Substitutions in a nanobody against a Klebsiella OmpR/PhoB-type domain

The target is an OmpR/PhoB-type domain-containing protein from Klebsiella.

Target sequence: MLEEESVCHSEPTLYTIEGNIHFCPNENTLRNVIDGRTVTLLSTASECFKILIENQGRVISRDEMKELVWGKRGVIVSSNTFYQNMLNLRRGLKKVGAGKRLISTHYGKGVTIDNGLDITPIVTSVSNCSNL

Starting nanobody, numbered sequentially along the chain: QVQLQESGGGLVQAGGSLRLSCAASGSTSGIKIMGWYRQAPGKEREFVAAILPYGSIYYRDSVKGRFTISRDNAKNTVYLQMNSLKPEDTAVYYCAAFLIIRRRLYEYWGQGTQVTVSS

In silico complex, binder last:
């Protein structure tokens, strides 16, 4: 094998978003690799973002997101908790220079990431979740 | 493998101009971002300008209006036109390319070209 890692069996360590934004779920970070701006998200906001990325194009309802992030751990949270996590995520994306609104609200239905965005999962050896 | 070769550096008087070039060769199809960074002695390397695949362009605030980045996609070459040069622009200028190949990130750097701006 020319490459050691199997894409089919490896969890991504990083997502690239439109080329210049790196999202590292394990560190809860967003980074603009061009100028180095970095933001740390709330860990639950990071989980929400990972779920949106992995379901790109699908509208995820508030109640579904609450179940996927908090309910799986037996934690019941208010709708305000969901909205605060979406706010944390949107502010983080803006701070690192995500130039377009990546997360769309579908009133009465939920949130989604548009299928047209270039989001590429990266599966690497341990050394690549950093700047390189 | 990608190789980056910078050219166009040199000595120039304050207020003058230089044009840097960076030619990418090798397996260039995965290049997402090309850009320029600089490093003065004793300082950290800093971002100068970059160009993304769909033409979005970013500049460091201190060079906006003076520097212009452009790309010739047919040649995989990026240019930095530097006008109204100041002594604080003195540095080694590095070309960088960021690639994604088979879900892996690669970062390549040129060896750098010296720009010296005298007063």
């Amino acid at each position: 094998m020319l490459e050691e890692e199997s894409v089919c069996h490896s969890e991504p360590t990083l997502y690239t978003i439109e080329g210049n934004i790196h999202f590292c779920p394990n560190e809860n970070t967003l980074r603009n690799v061009i100028d180095g701006r970095t933001v740390t998200l709330l860990s639950t906001a990071s989980e929400c973002f990972k779920i949106l990325i992995e379901n790109q194009g699908r509208v995820i309802s508030r109640d579904e997101m609450k179940e996927l992030v908090w309910g799986k751990r037996g934690v019941i949270v208010s709708s305000n908790t969901f909205y605060q996590n979406m706010l944390n995520l949107r502010r983080g994306l803006k701070k690192v220079g995500a130039g377009k609104r990546l997360i769309s609200t579908h009133y009465g239905k939920g949130v989604t990431i548009d299928n047209g965005l270039d989001i590429t999962p990266i599966v690497t050896s341990v050394s690549n979740c950093s700047n390189l | 493998q990608v190789q980056l070769q910078e050219s166009g550096g040199g000595l120039v008087q304050a207020g003058g101009s230089l044009r840097l070039s960076c030619a990418a060769s090798g397996s260039t199809s995965g290049i997402k971002i090309m850009g320029w960074y600089r490093q003065a002695p004793g300082k950290e390397r800093e971002f100068v300008a970059a160009i993304l695949p769909y033409g979005s362009i970013y500049y460091r605030d201190s060079v906006k209006g003076r520097f212009t980045i452009s790309r010739d996609n047919a040649k995989n070459t990026v240019y930095l036109q530097m006008n109204s040069l100041k002594p604080e622009d003195t540095a080694v200028y590095y070309c960088a390319a960021f690639l994604i190949i088979r879900r892996r990130l690669y970062e390549y750097w040129g060896q750098g070209t010296q720009v010296t701006v005298s007063s």

All structures and binding effects described here are predicted by computation, and none comes from an experiment.

What does I33E, in the nanobody's CDR1, do to the starting design?

Prediction: The mutant ranks worse. Binder I33 rests against target N20 and I34, whereas the glutamate version cannot be placed reliably on the target. A charged side chain probably suits the nonpolar surface of I34 poorly. The starting design remains the incumbent, the best design so far and the basis for the next mutant.

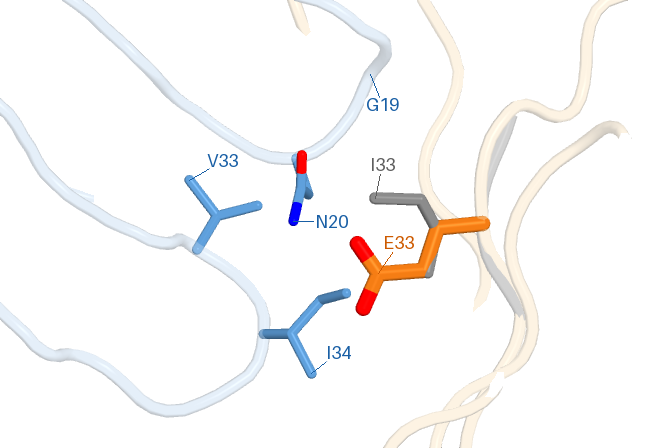
I33E overlaid on the earlier pose, with the old side chain gray, the new one orange and target G19, N20, V33 and I34 blue. Dashes in these pictures mark polar contacts in a single prediction; a bond that most other predictions lack is treated as absent in the text.

How does F98D, in CDR3, compare with the incumbent?

Prediction: It underperforms in silico. Binder F98 has no consistent contact with the target at this stage, and the mutant's placement is uncertain, so contacts do not explain the result. The aromatic ring may support the nanobody's own structure in a way that aspartate cannot.

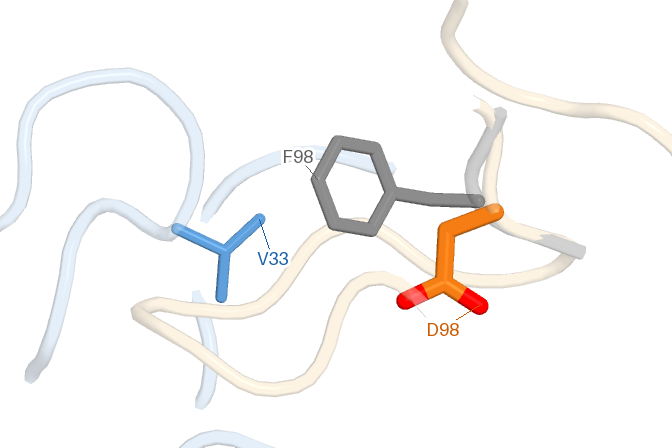
F98D overlaid on the earlier pose, beside target V33.

What follows from E107M, also in CDR3?

Prediction: This substitution is predicted to weaken binding. It trades a negative charge for a flexible nonpolar side chain, but binder E107 has no regular partner on the target, and the mutant gives no dependable complex. The cause remains open.

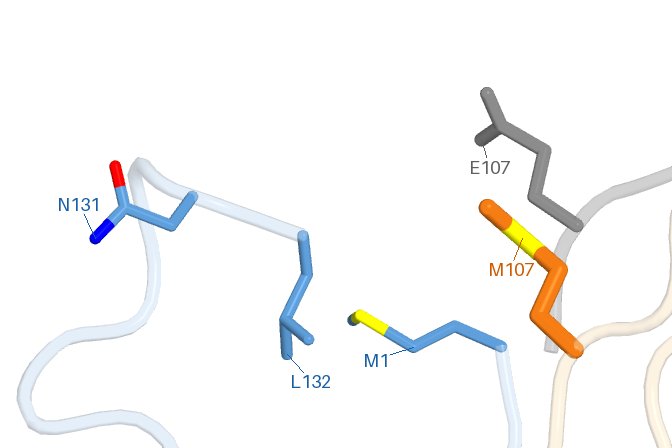
E107M with target M1, N131 and L132.

Where does S56R, in CDR2, rank?

Prediction: It ranks better than the starting design. Binder S56 makes no lasting contact, while arginine lies against target E18, forms a salt bridge with it and hydrogen-bonds to its backbone. Greater reach and a positive charge plausibly let it engage this acidic loop residue. S56R is carried forward in the new incumbent.

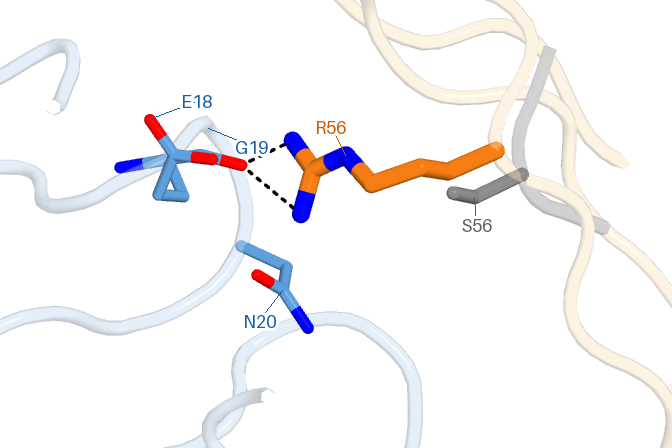
S56R with target E18, G19 and N20.

What is the effect of I100Y in CDR3?

Prediction: The mutant comes out far behind in the prediction. Binder I100 sits against T16, T120 and I122 on the target's strands, and with tyrosine no trustworthy arrangement emerges. The threonine methyl groups and the isoleucine offer a good surface for a compact nonpolar side chain, and a long ring with a polar tip likely fits it badly.

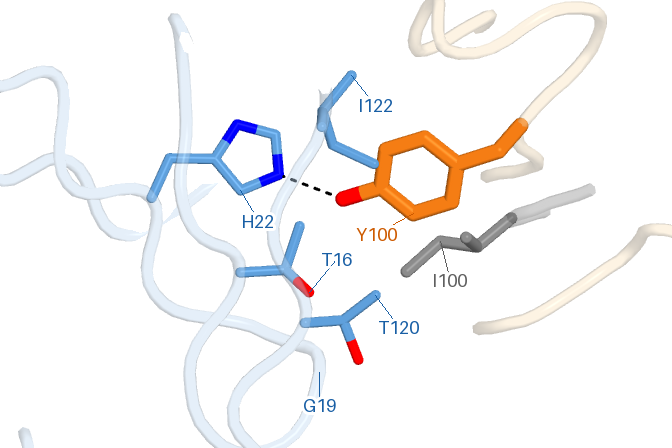
I100Y among target T16, H22, T120 and I122.

How does the design respond to R103L, further along CDR3?

Prediction: It becomes a poorer predicted binder. In the incumbent, binder R103 hydrogen-bonds to the backbone of target P121 and leans on V123. Leucine could in principle keep the nonpolar contact, but it is shorter and its side chain cannot form hydrogen bonds. That explanation is tentative, since the mutant's position on the target is unresolved.

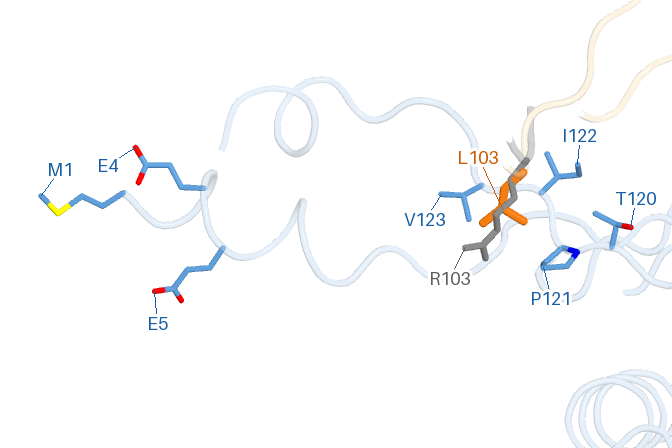
R103L with target residues including E5, P121, I122 and V123.

What happens with R56N in CDR2?

Prediction: Asparagine underperforms arginine in silico. The substitution removes the side chain that pairs with target E18 and bonds to its backbone, and the resulting complex is too uncertain to interpret. Like the original serine, asparagine is short and neutral, which suggests that polarity alone is not enough here. Binder R56 stays.

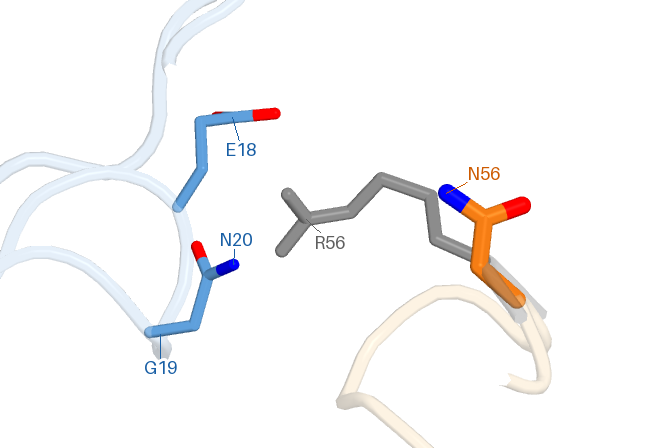
R56N beside target E18, G19 and N20.

How does P53S, in the same loop, fare?

Prediction: It comes out far ahead in the prediction. Binder P53 only grazes target E18, and serine has no steady partner, so the contact changes lie mostly elsewhere. Binder K32 gains a salt bridge with target D118, binder Y54 gains a hydrogen bond to that same aspartate, and binder R56 moves its hydrogen bond from the backbone of target E18 to that of G97. Meanwhile, binder L52 loses contact with target I34, and binder L105 with target L14.

Proline restricts the backbone, so replacing it may let CDR2 and its neighbours settle differently against the target. The incumbent now carries P53S and S56R.

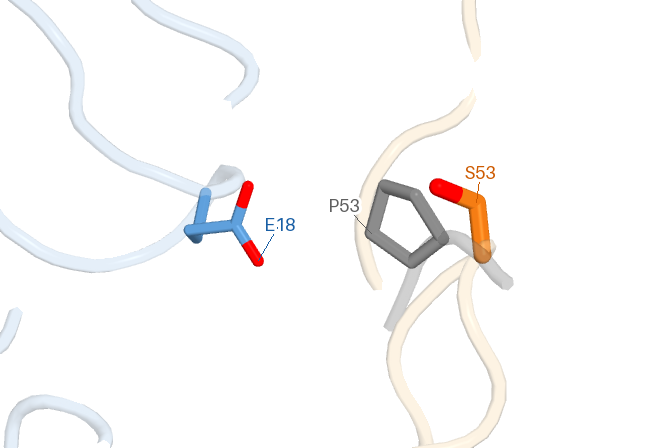
P53S with target E18.

What does L105K, in CDR3, do to this incumbent?

Prediction: It is predicted to weaken binding greatly. Binder L105 lies against target H22 and I122, while lysine keeps only the contact with H22. A branched hydrocarbon suits the nonpolar side chain of I122, and losing that packing while bringing a charge to the patch probably accounts for the drop.

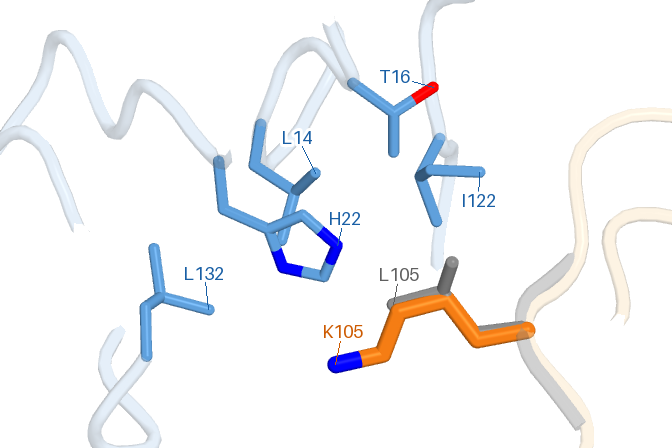
L105K with target residues including L14, H22 and I122.

How does I33E fare now that CDR2 has changed?

Prediction: The mutant ranks far worse than the incumbent. Binder I33 now touches target G19 as well as N20 and I34, and glutamate again leaves the nanobody without a reliable placement. The likely difficulty is that a carboxylate would give up surrounding water here, with no positive charge among those target residues to compensate.

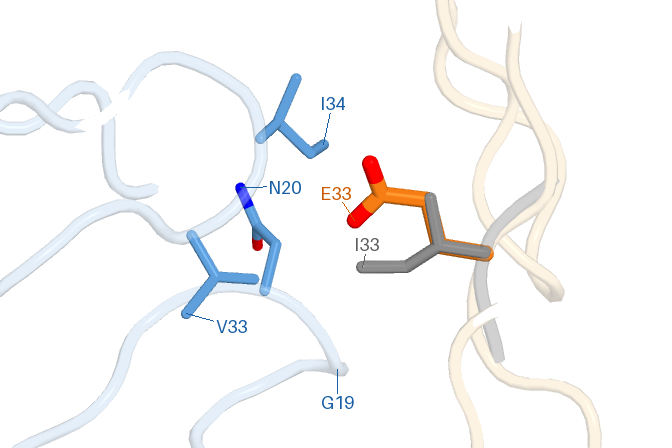
I33E superimposed on the incumbent's pose, with target G19, N20, V33 and I34.

What comes of Y54K in CDR2?

Prediction: This mutant outperforms the incumbent in silico. Binder Y54 rests on target D118 and hydrogen-bonds to it. Lysine instead lies along target E18, makes a salt bridge with it and hydrogen-bonds to the backbone of G116. Packing also appears between binder K32 and target G19, binder Y58 and target G97, and binder R103 and target V123.

Target E18 and D118 each have a lysine partner in this arrangement, a plausible reason for the gain. Y54K joins P53S and S56R in the incumbent.

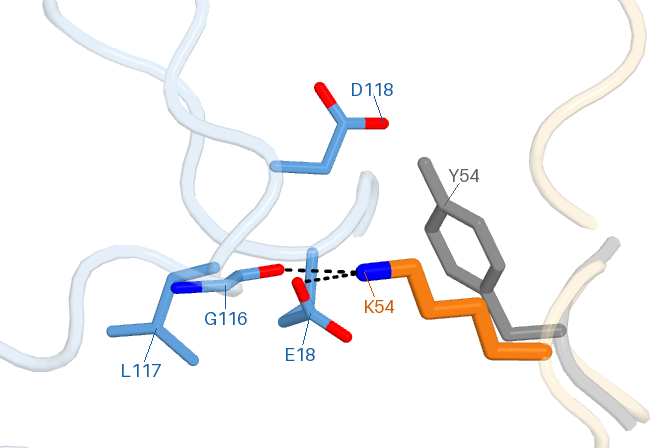
Y54K with target E18, G116, L117 and D118.

Where does L52F, also in CDR2, leave the design?

Prediction: It is a much poorer predicted binder. Binder L52 touches target N20, and phenylalanine adds G19 and I34. Binder R56 gains hydrogen bonds to target N20 and the E18 backbone, and binder L105 regains target L14. However, binder K54 loses its packing and salt bridge with target E18, and binder K32 leaves target G19. The larger ring may push its neighbours out of more valuable interactions, so added contacts need not mean a better design.

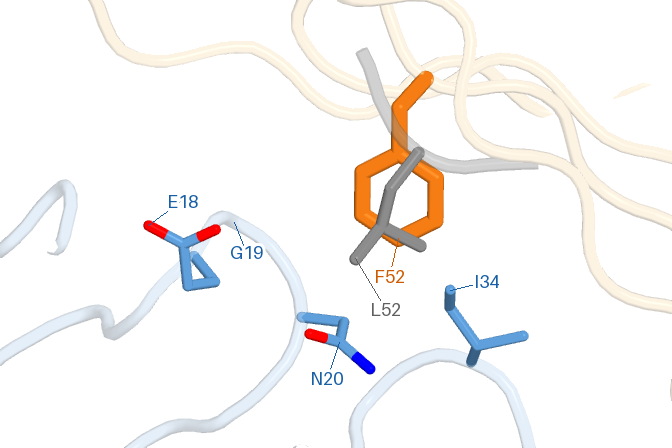
L52F among target E18, G19, N20 and I34.

What is the outcome of K32H in CDR1?

Prediction: It underperforms by a wide margin in silico. Binder K32 lies against target G19 and forms a salt bridge with D118. Histidine stays on G19 and hydrogen-bonds to its backbone, but it is shorter and mostly neutral, and the salt bridge disappears. Binder I33 also loses target G19, while binder K54 loses its packing on target E18 and its bond to the G116 backbone. The pairing with D118 may help hold this whole region in place.

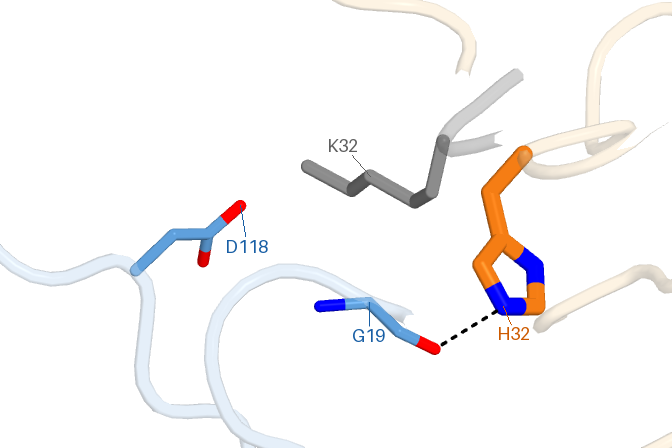
K32H with target G19 and D118.

How does R56Y, in CDR2, compare?

Prediction: Tyrosine ranks far worse than arginine. In this incumbent, binder R56 hydrogen-bonds to the backbone of target G97 and rests against G99. Tyrosine does neither and merely brushes target E18. Binder Y58 also loses its hydrogen bond and packing with target N20, and binder K32 loses target G19. A rigid ring seems unable to follow arginine's flexible path to the backbone of this target loop.

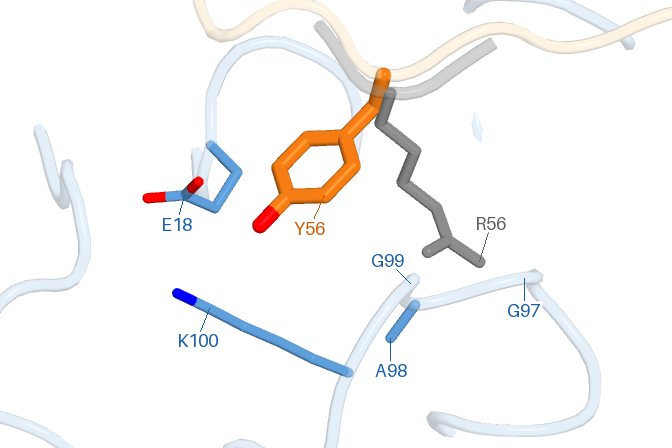
R56Y with target E18, G97, A98, G99 and K100.

What happens when CDR1 carries K32Y?

Prediction: The mutant falls far behind in the prediction. Tyrosine keeps the contact with target G19 and adds a hydrogen bond to H22, but cannot replace lysine's salt bridge with D118. Binder K54 switches to target D118, giving up its packing and salt bridge with E18, and binder I33 loses target G19. Together with the histidine result, this suggests that a new hydrogen bond is a poor exchange for the positive charge at binder position 32.

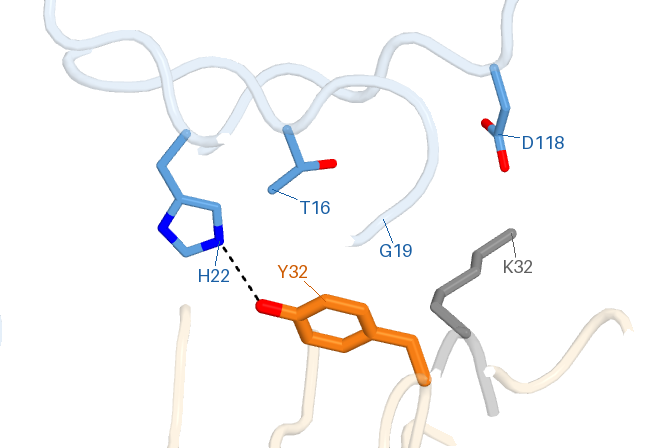
K32Y with target T16, G19, H22 and D118.

What effect does R56D have in CDR2?

Prediction: The substitution is predicted to weaken binding. Arginine's contacts with target G97 and G99 give way to a negative charge near the likewise negative E18. Binder K54 loses its packing on target E18, binder K32 its contact with target G19, and binder Y58 its hydrogen bond to target N20. Repulsion may contribute, but neutral tyrosine suffers the larger setback, so charge is unlikely to be the whole explanation. Arginine's combination of reach, flexibility and hydrogen-bond donors is what all the alternatives tried here lack.

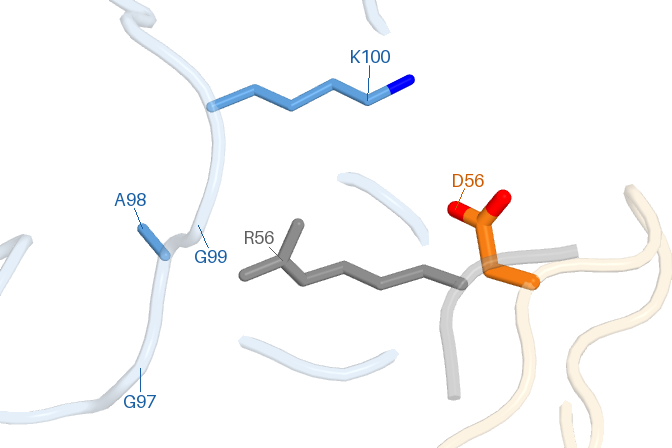
R56D beside target G97, A98, G99 and K100.

Where does I33D, in CDR1, stand against the incumbent?

Prediction: It is a far poorer predicted binder. Isoleucine's packing against target G19, N20 and I34 is replaced by a complex with no well-defined arrangement. Aspartate and glutamate both fare badly despite their different lengths, which points to added charge and lost nonpolar surface as the likely causes.

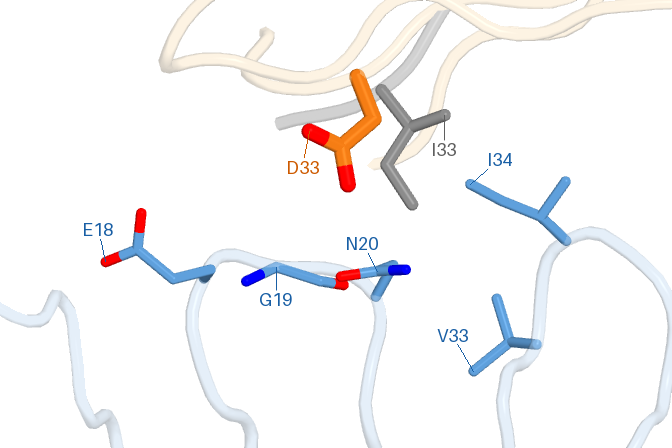
I33D overlaid on the incumbent's pose, with target E18, G19, N20, V33 and I34.

What does K54R do in CDR2?

Prediction: The mutant ranks about level with the incumbent. Arginine reproduces lysine's packing and salt bridge with target E18 and its hydrogen bond to the G116 backbone, although binder R103 loses contact with target V123. Either long, positive side chain appears to serve, and the incumbent keeps K54.

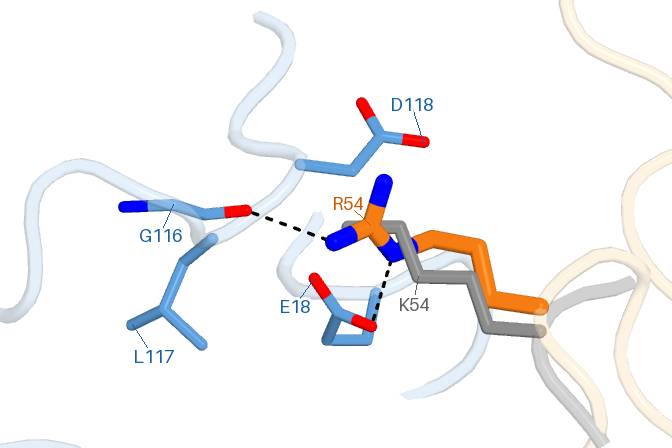
K54R with target E18, G116, L117 and D118.

The best design overall carries P53S, Y54K and S56R. It ranks far better than the starting nanobody, and its interface is predicted with confidence.

Final sequence: QVQLQESGGGLVQAGGSLRLSCAASGSTSGIKIMGWYRQAPGKEREFVAAILSKGRIYYRDSVKGRFTISRDNAKNTVYLQMNSLKPEDTAVYYCAAFLIIRRRLYEYWGQGTQVTVSS

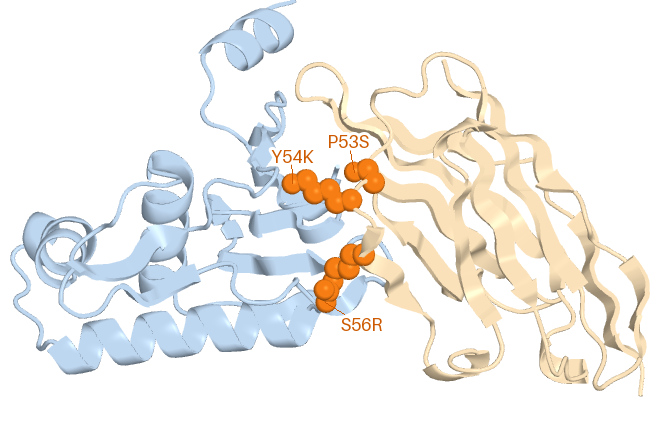
The whole final complex, with the target pale blue, the binder pale orange and the side chains from P53S, Y54K and S56R as orange spheres.

Against this target, the predictions favor long, positive side chains facing the loops around E18 and D118. Binder K32 pairs with target D118, lysine or arginine at binder position 54 engages target E18 and the G116 backbone, and binder R56 reaches target G97 and G99. Serine is favored over proline at binder position 53, apparently for the freedom it gives these neighbours.

The predictions also favor branched nonpolar side chains for packing: binder I33 against target G19, N20 and I34, binder L52 against target N20, binder I100 against target T16, T120 and I122, and binder L105 against target H22 and I122. Binder R103, beside target P121 and V123, is preferred to leucine. Binder F98, which touches target V33 in the final complex, and binder E107 each outrank the replacement tried, for unclear reasons. Binder Y37, F47, A50 and Y58 gather around target I34, but their preferences are untested.

The changes to avoid, according to the predictions, are acidic residues at binder positions 33, 56 and 98, lysine at 105, short polar side chains at 56, and aromatic rings at 32, 52, 56 and 100, even where a ring makes new contacts of its own.